Client: We are looking at a minibinder of 67 residues against tRNA uridine(34) hydroxylase from Brucella anthropi, an enzyme that modifies transfer RNA.
Target sequence: MSNLPFTVAALYCFAPLPQYESLREPLAKLCCSNGIKGTLLLAAEGINGTVAGTPQAIEKLVQHITAIPGLADPELKYSHATEMPFHRMKVRLKREIVTMGVDGIDPLKSVGTYIAPQDWNALIADENTVVVDTRNDYEYAIGTFEGALDPQTKTFREFPEWVEQNRDKLEGKKIAMFCTGGIRCEKATAFVKGLGFDDVFHLKGGILKYLEEVPREDSMWNGECFVFDERVAVGHGLAESDVELCRACRRPISPEDKLSQFFEEGVSCAGCYDERTPEDRARYAERQKQVKLAEMRGAHKHIGS
Starting binder: QDDDLDDDDDDDAQDDLIFNIMNDNDPFDDDDEDGDDDGSRFAEFFRSLSAEDRREFIRSFFKRIRR

Modelled complex:
């Protein structure tokens, strides 16, 4: 658990919002009056955004959003920060909350089958599975799953054309799609199913959830996915093995930093040792012990987990 | 290189990078024409970097957010 002063909330919700334009001003006023910064996108199809503020301010915003008809149950992901990570608040009106550019796509009516991270490896290792990275070329270039096709798109709106031009690669296959957080795949799998494909799957929670839940030794992820957690270096590659985040203070640490007398995994690094009391370090050591115990229990599938 | 860019444009580009990575969004799609020219220049700049430089650039932006 974090005592950090700022909560970062990433949220999205597909819902019919025919009057979405009228939502902008109240949301902007609420955010500005409560010191919330970040970006919220509004469209007729829903809301998508990441914002930061005090825990109380974020709670107010989430309560406001969930009181809007159709937005009662958004997908929410929380993280924390020592400093406000955003410089401004933007509430923007868009045609789509994630832009694919195809009319009639509605993930609420049709979407591919969600595959949990622990089941993903078996799916993508299957010889009859084609794996498709729905992200863009600059994202693919820094990391992807083993064997994944690169559509070479510059934007997501190019993805439908790629599918149409490459139907022969997809016919008769299990089609496994993924993106960073899962949002693009809601539309991508809906589109592909709309073309008449039946065996269409996508990774629940995206790459982020996979890297959180699948152990490094089992991971089929090659390269990097640059996100804020202790597994930012999960996978392979020099940058992944050379730089980690201190679990106590989130400072980057190198292999050389681990040689410091002040380094203790999950407890301290040279940058944060003197910033904390011995009682704080003892508390972090107990947390680290619990993390290791939970990992062992997960491997044994204990009841109640 | 672009000495005429002010700090507000750099701030918006940094905020947009964090948002897009967190939310599966395209920072470079300007469909409603309310986008910033800096977004297009950011896309070209980012794609011009080596893979190692892209990784380090992204890491520098995410150091402020923790799980």
């Amino acid at each position: 658990m974090s005592n950090l002063p700022f909560t970062v909330a990433a949220l999205y919700c597909f819902a019919p919002l025919p009057q979405y334009e009228s939502l902008r001003e109240p949301l902007a006023k609420l955010c500005c009056s409560n010191g919330i910064k970040g970006t919220l996108l509004l469209a007729a199809e829903g809301i998508n955004g990441t914002v930061a503020g005090t825990p109380q301010a974020i709670e107010k915003l989430v309560q406001h959003i969930t009181a809007i008809p159709g937005l009662a149950d958004p997908e929410l992901k929380y993280s924390h920060a020592t400093e406000m990570p955003f410089h401004r608040m933007k509430v923007r009106l868009k045609r789509e909350i994630v832009t694919m550019g195809v009319d009639g796509i509605d993930p609420l009516k049709s979407v591919g089958t969600y595959i949990a991270p622990q089941d993903w490896n078996a799916l993508i290792a299957d010889e009859n599975t084609v794996v498709v990275d729905t992200r863009n070329d600059y994202e693919y270039a820094i990391g992807t799953f083993e064997g994944a096709l690169d559509p070479q798109t510059k934007t997501f709106r190019e993805f439908p054309e790629w599918v149409e031009q490459n139907r022969d690669k997809l016919e008769g296959k299990k089609i496994a799609m993924f993106c960073t957080g899962g949002i693009r795949c809601e539309k991508a799998t809906a589109f592909v199913k709309g073309l008449g494909f039946d065996d269409v799957f996508h990774l629940k929670g995206g790459i982020l959830k996979y890297l959180e839940e699948v152990p490094r030794e089992d991971s089929m992820w090659n390269g990097e996915c640059f996100v804020f957690d202790e597994r930012v270096a999960v996978g392979h590659g020099l940058a992944e093995s050379d730089v980690e985040l201190c679990r106590a203070c989130r400072r980057p640490i190198s292999p050389e930093d681990k040689l410091s007398q002040f380094f203790e995994e999950g407890v301290s690094c040279a940058g944060c040792y003197d910033e904390r009391t011995p009682e704080d370090r003892a508390r972090y050591a107990e947390r680290q012990k619990q993390v290791k115990l939970a990992e062992m229990r997960g491997a044994h599938k204990h009841i109640g987990s | 290189q672009d000495d005429d860019l002010d700090d507000d444009d750099d701030d918006d580009a940094q905020d947009d990078l964090i948002f897009n990575i967190m939310n599966d969004n395209d920072p470079f799609d300007d469909d409603d024409e309310d986008g910033d020219d800096d977004g297009s220049r950011f896309a070209e700049f980012f794609r011009s970097l080596s893979a190692e430089d892209r990784r380090e650039f992204i890491r520098s932006f995410f150091k402020r957010i923790r799980r």

Client: What does the site look like?

Consultant: Much of it is basic: the target's His87, Arg88, Lys90, Arg92 and Lys94 form one stretch, with Arg247 and Arg250 nearby. Beside these lie greasy patches around Val8, Phe226 and Leu245, and a loop from Cys179 to Arg184 with exposed backbone. The binder is rich in aspartate, and its first helix and the loop after it cover much of this surface. Every structure and binding effect we discuss is computed, not measured, and may be mistaken.

Client: Start with Asn23Ser, on the binder's first helix. What is it predicted to do to the strength of the complex?

Consultant: Strengthen it, by prediction, so this design becomes the current lead. Asn23 hydrogen-bonds to the target's Asn48 and Thr50 and to the backbone of Gly49. Ser23 still bonds with all three residues, now using its own backbone towards Asn48. The smaller side chain may suit this tight spot better, though the pose also shifts.

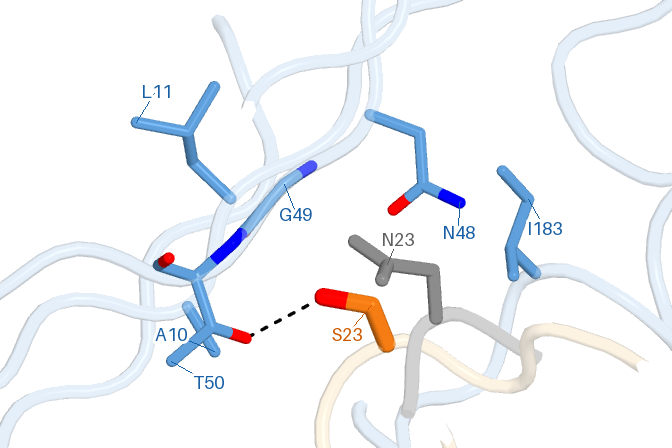
Asn23Ser near the target's Asn48, Gly49 and Thr50, with the old side chain gray, the new one orange and the target blue. The close-ups each come from a single predicted structure, whose polar contacts are dashed; the text goes by what most predictions agree on, which may be fewer bonds.

Client: Next, Ser48Ala + Phe57Gln + Phe62Met + Arg64Leu, one change on helix 2 and three on helix 3. Could you advise me whether the model expects a weaker or stronger grip on the target?

Consultant: A stronger one is predicted, and all four changes carry forward. Residue 48 has no steady target contact either way. Gln57 keeps the target's Leu245, gives up Pro252 and gains a hydrogen bond to the backbone of Arg250. Met62 touches Phe226 more lightly than Phe62 does, and Leu64 loses a salt bridge with Glu83 but still rests against it. The new bond at 57 may help, but nothing here separates the four.

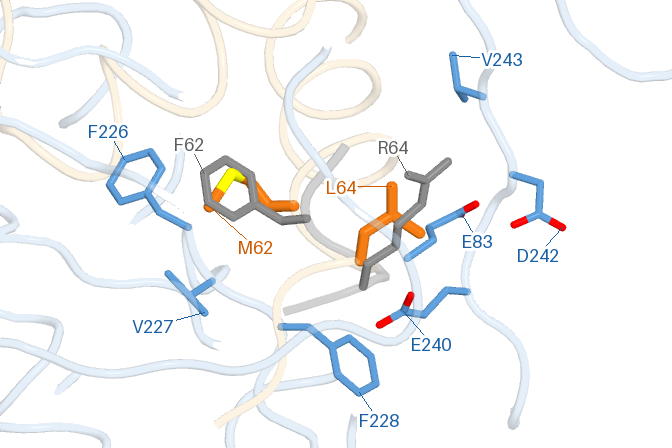
Arg64Leu and Phe62Met near the target's Glu83, Phe226 and Phe228.

Client: Now Met22Thr, on the first helix, where Met22 lies against the target's Val8 and Thr50. Is it predicted to make the binder less effective?

Consultant: Yes, far less effective by prediction, so the current lead stays. The model finds no reliable placement for this variant, so its new contacts can't be read. A likely reason is that threonine is shorter and more polar than methionine, and fills a greasy contact less well.

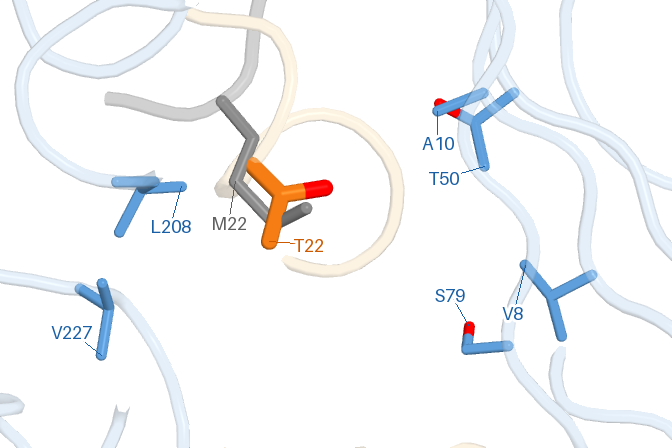
Met22Thr near the target's Val8, Ala10 and Thr50.

Client: Say whether Phe42Thr, on helix 2, raises predicted binding.

Consultant: It doesn't; predicted binding drops, and the current lead stands. Phe42 only grazes the target's Arg250, and Thr42 has no steady contact at all. Other links fade too: Asp9 and Gln14 lose hydrogen bonds to Arg250 and Pro85, and Asp10 leaves Arg247. So small a direct contact doesn't obviously explain the drop.

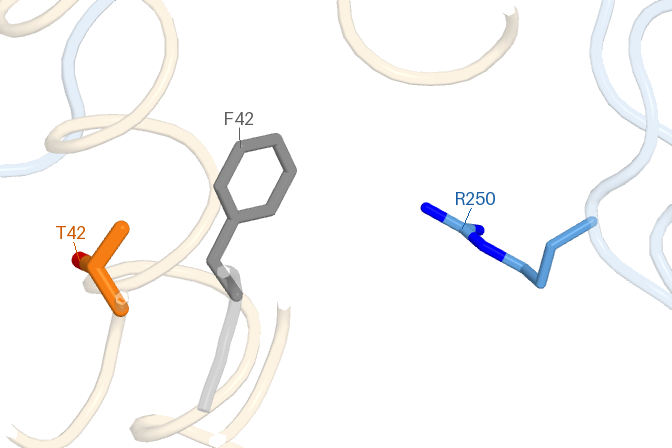
Phe42Thr near the target's Arg250.

Client: Then Asp3Leu + Asp15Pro. Asp3 is in the leading loop, Asp15 within the first helix. Is this variant a stronger or weaker predicted binder than the current lead?

Consultant: Much weaker, according to the prediction, so neither change is kept. Asp3 forms a salt bridge with the target's Arg283, which leucine cannot make. Asp15 hydrogen-bonds to His87 and to the backbone of His87 and Arg88. Proline cannot make those side-chain bonds and tends to disrupt helices, so it is a plausible culprit, but the pair was not separated and the variant's pose is unreliable.

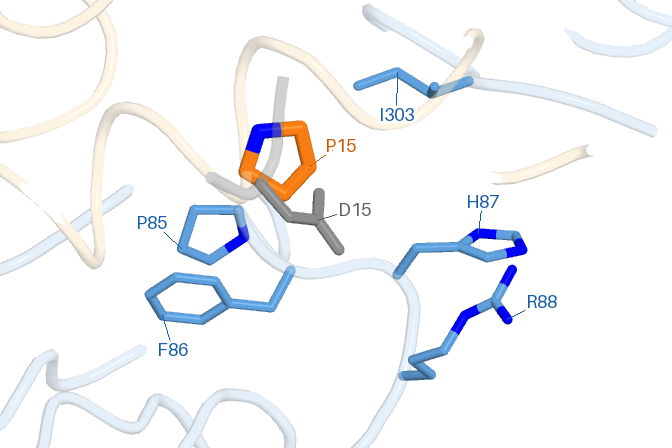
Asp15Pro near the target's Phe86, His87 and Arg88.

Client: Take Met22Gln + Arg67Lys. What is the pair predicted to do to the strength of the complex?

Consultant: Weaken it greatly, on the model's account; the current lead is unchanged. Met22 again gives up its place against the target's Val8 and Thr50, this time to a polar side chain of similar length. Arg67, near the binder's end, pairs with Asp229 and bonds to the backbone of Leu211; lysine keeps the positive charge. Glutamine's polarity seems the likelier problem, in line with Met22Thr, but the pose is too uncertain to confirm it.

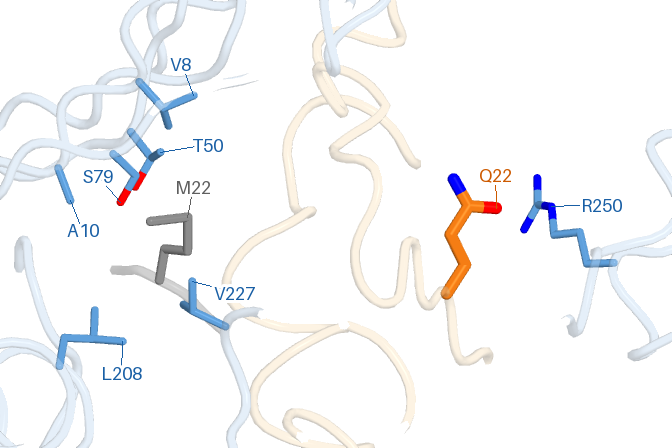
Met22Gln, laid onto the earlier design's pose, near the target's Val8, Ala10 and Thr50.

Client: Could you tell me whether Leu5Val + Asp8Glu + Ser23Ala + Phe42Trp is predicted to weaken or strengthen the grip?

Consultant: To weaken it, and by a wide margin in the prediction, so all four are dropped. Leu5 and Phe42 have only light contact with the target's Arg283 and Arg250, and Asp8Glu keeps the charge that pairs with Arg88. Ser23Ala removes the hydroxyl that bonds to Thr50 and to the backbone of Gly49 and Thr50. That loss may matter most, but four changes made together and an unsettled pose leave it open.

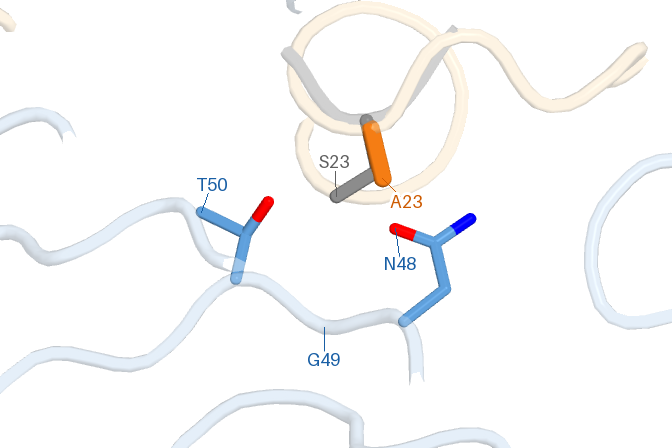
Ser23Ala near the target's Asn48, Gly49 and Thr50.

Client: Does Asp15His + Ser23Asn, both on the first helix, make the binder less effective in the predictions?

Consultant: Yes, much less effective as modelled, and the current lead holds. His15 turns to the target's Pro85 and Phe86, giving up Asp15's bonds to His87 and Arg88. Asn23 keeps bonds to Asn48, Gly49 and Thr50. The pose shifts, and Asp8 loses its salt bridge with Arg88 while Asp11 gains one with Arg250. Losing an acid beside basic residues may hurt, though the two changes are not separated.

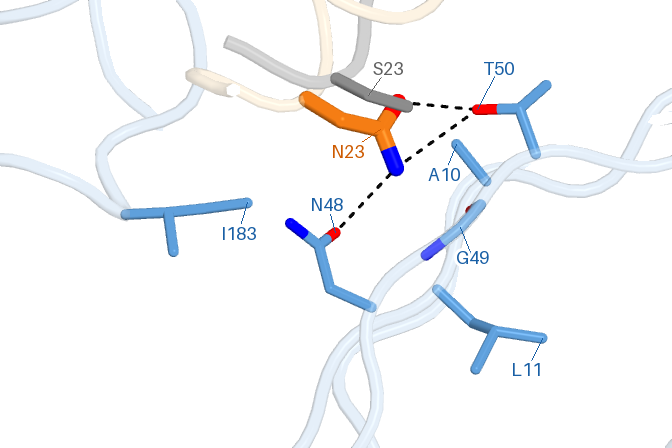
Ser23Asn near the target's Asn48, Gly49 and Thr50.

Client: Say whether Ile18Ala + Asp26Glu + Glu56Leu + Lys63His raises predicted binding.

Consultant: It doesn't; the prediction falls steeply, and nothing is carried forward. Ile18 sits against the target's Pro85 and Phe86, and alanine offers much less surface there. Asp26 bonds to the backbone of Phe156, Glu56 bonds to Ser241, and Lys63 lies along Phe228. Leucine cannot replace Glu56's hydrogen bond. Any of these could contribute, and with no dependable pose the blame can't be assigned.

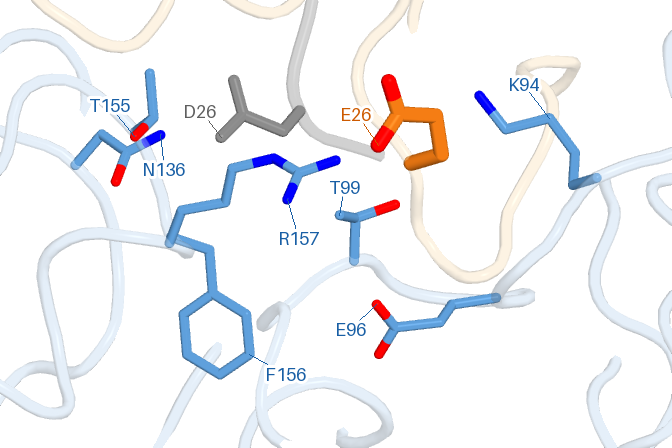
Asp26Glu, laid onto the earlier design's pose, near the target's Asn136, Thr155 and Phe156.

Client: Next is Asp11Met + Asp29Ser, in the first helix and the loop after it. Is this a stronger or weaker predicted binder than the current lead?

Consultant: Stronger, the model predicts, so this design is the new current lead. Met11 stays against the target's His87 but drops the salt bridge with Arg88. Ser29 loses one with Arg157, yet remains beside it and Thr99 and bonds to Arg157 through its own backbone. Two lost salt bridges don't explain a gain; relief of crowding among the binder's many acids is one possibility.

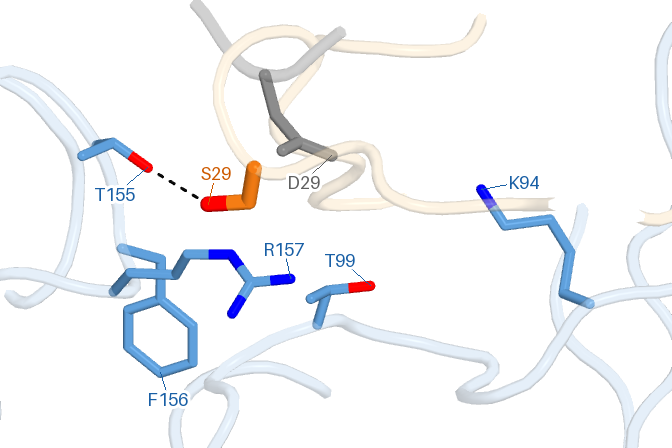
Asp29Ser near the target's Thr99, Phe156 and Arg157.

Client: What is Asp8Pro + Asp31Ala, both in loops, predicted to do to the strength of the complex?

Consultant: Nothing notable in the prediction, so the current lead stays as it is. Asp8 loses its salt bridge with the target's Arg88, and Asp31 loses those with Arg95 and Arg157; neither replacement has a steady contact. Nearby, Ser29 and Asp30 gain hydrogen bonds to Thr155 and Thr99, which may offset the loss.

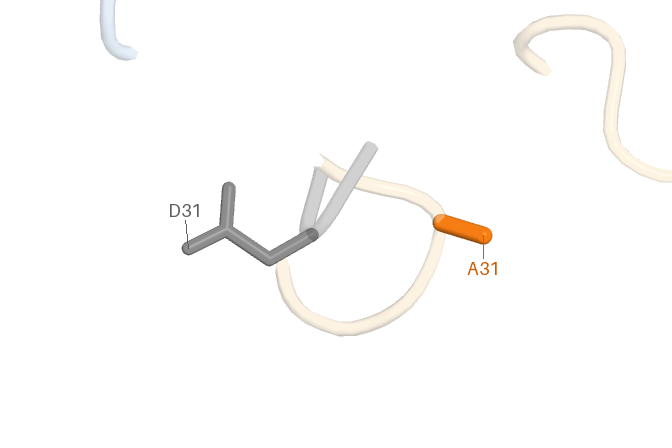
Asp31Ala, with the old binder laid onto the new pose and no target residue close enough to draw.

Client: Could you advise me whether Gln14Arg + Asp26Gly + Asp32Asn + Arg55Ser is predicted to weaken or strengthen the grip?

Consultant: Weaken it, the model says, and the current lead remains. Arg14 still bonds to the target's Pro85 backbone. Gly26 has no side chain to bond with Asn136 or the backbone of Phe156, as Asp26 does. Residue 32 matters little by contact, while Ser55 gains a bond to the backbone of Tyr138. The loss at 26 fits the result best, but the pose shifts and the changes came together.

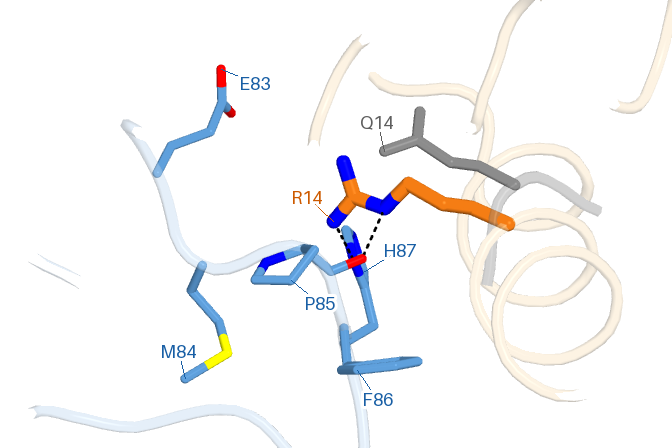
Gln14Arg, with the old binder laid onto the new pose, near the target's Pro85, Phe86 and His87.

Client: Does Asp53Glu + Ile58Tyr, both on helix 3, make the binder less effective in the predictions?

Consultant: No, more effective as predicted, and it becomes the current lead. Glu53 now reaches the target's Pro252, where Asp53 had no steady contact. Tyr58 keeps Ile142 and trades Tyr138 for Phe226. The pose shifts, bringing Met22 against Ala10 and Phe61 against Phe226. A larger aromatic ring beside Phe226 may help, though the pair isn't separated.

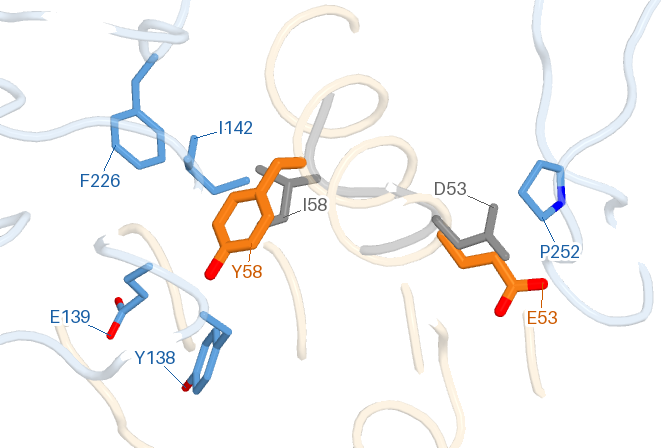
Ile58Tyr and Asp53Glu, with the old binder laid onto the new pose, near the target's Ile142, Phe226 and Pro252.

Client: Say whether Asp8Arg + Asp24Asn + Phe28Ala + Arg67His raises predicted binding.

Consultant: It doesn't; predicted binding falls sharply, and the current lead stays. Asp24 has a salt bridge with the target's Arg184 and bonds to the backbone from Thr180 to Ile183; asparagine lacks the charge. Alanine also gives up most of Phe28's surface against Tyr138 and Thr155. Either loss could weigh heavily, but the four are not separated and the pose is unreliable.

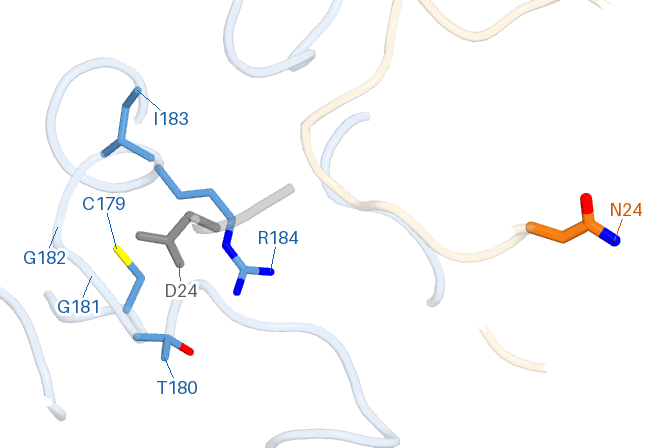
Asp24Asn, laid onto the earlier design's pose, near the target's Thr180, Gly181 and Arg184.

Client: Which design finishes as the overall best?

Consultant: The one with Asp53Glu + Ile58Tyr, which also carries every earlier change we kept. It is predicted to bind far better than the starting binder.
Final binder: QDDDLDDDDDMDAQDDLIFNIMSDNDPFSDDDEDGDDDGSRFAEFFRALSAEERREQYRSFMKLIRR

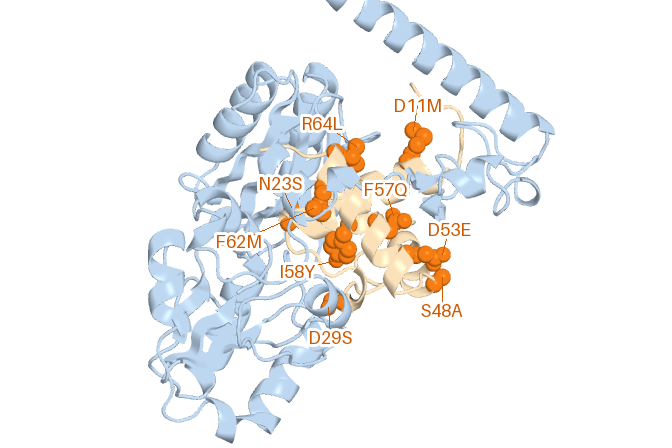
The whole final complex, target pale blue and binder pale orange, with the side chains that differ from the start shown as orange spheres.

Client: So what does this target want from a binder?

Consultant: The predictions favor a first helix that mixes greasy and acidic side chains. Position 22 wants methionine against the target's Val8, Ala10 and Thr50: threonine alone is predicted to be very damaging, and glutamine fares no better in a pair. Position 23 favors a small hydroxyl side chain; serine beats asparagine when tested alone, while alanine fails only in company. Ile18 and Phe19 supply further greasy contact.

Acids look useful where they meet specific partners: Asp15 at His87 and Arg88, Asp24 at the loop ending in Arg184, and Asp26 at Asn136 and Phe156. Replacing any of them coincides with a predicted loss, though never in isolation. Not every acid earns its place, since designs without the charge at 11 and 29, or at 8 and 31, hold up or improve. On helix 3, Tyr58 and its neighbors suit the greasy surface around Phe226, while Arg59 pairs with the acidic Glu224.

What to avoid, then, is a polar side chain at 22, and probably proline inside the first helix or the loss of Asp24's charge. Phe42 is worth keeping too, even though its contacts don't show why.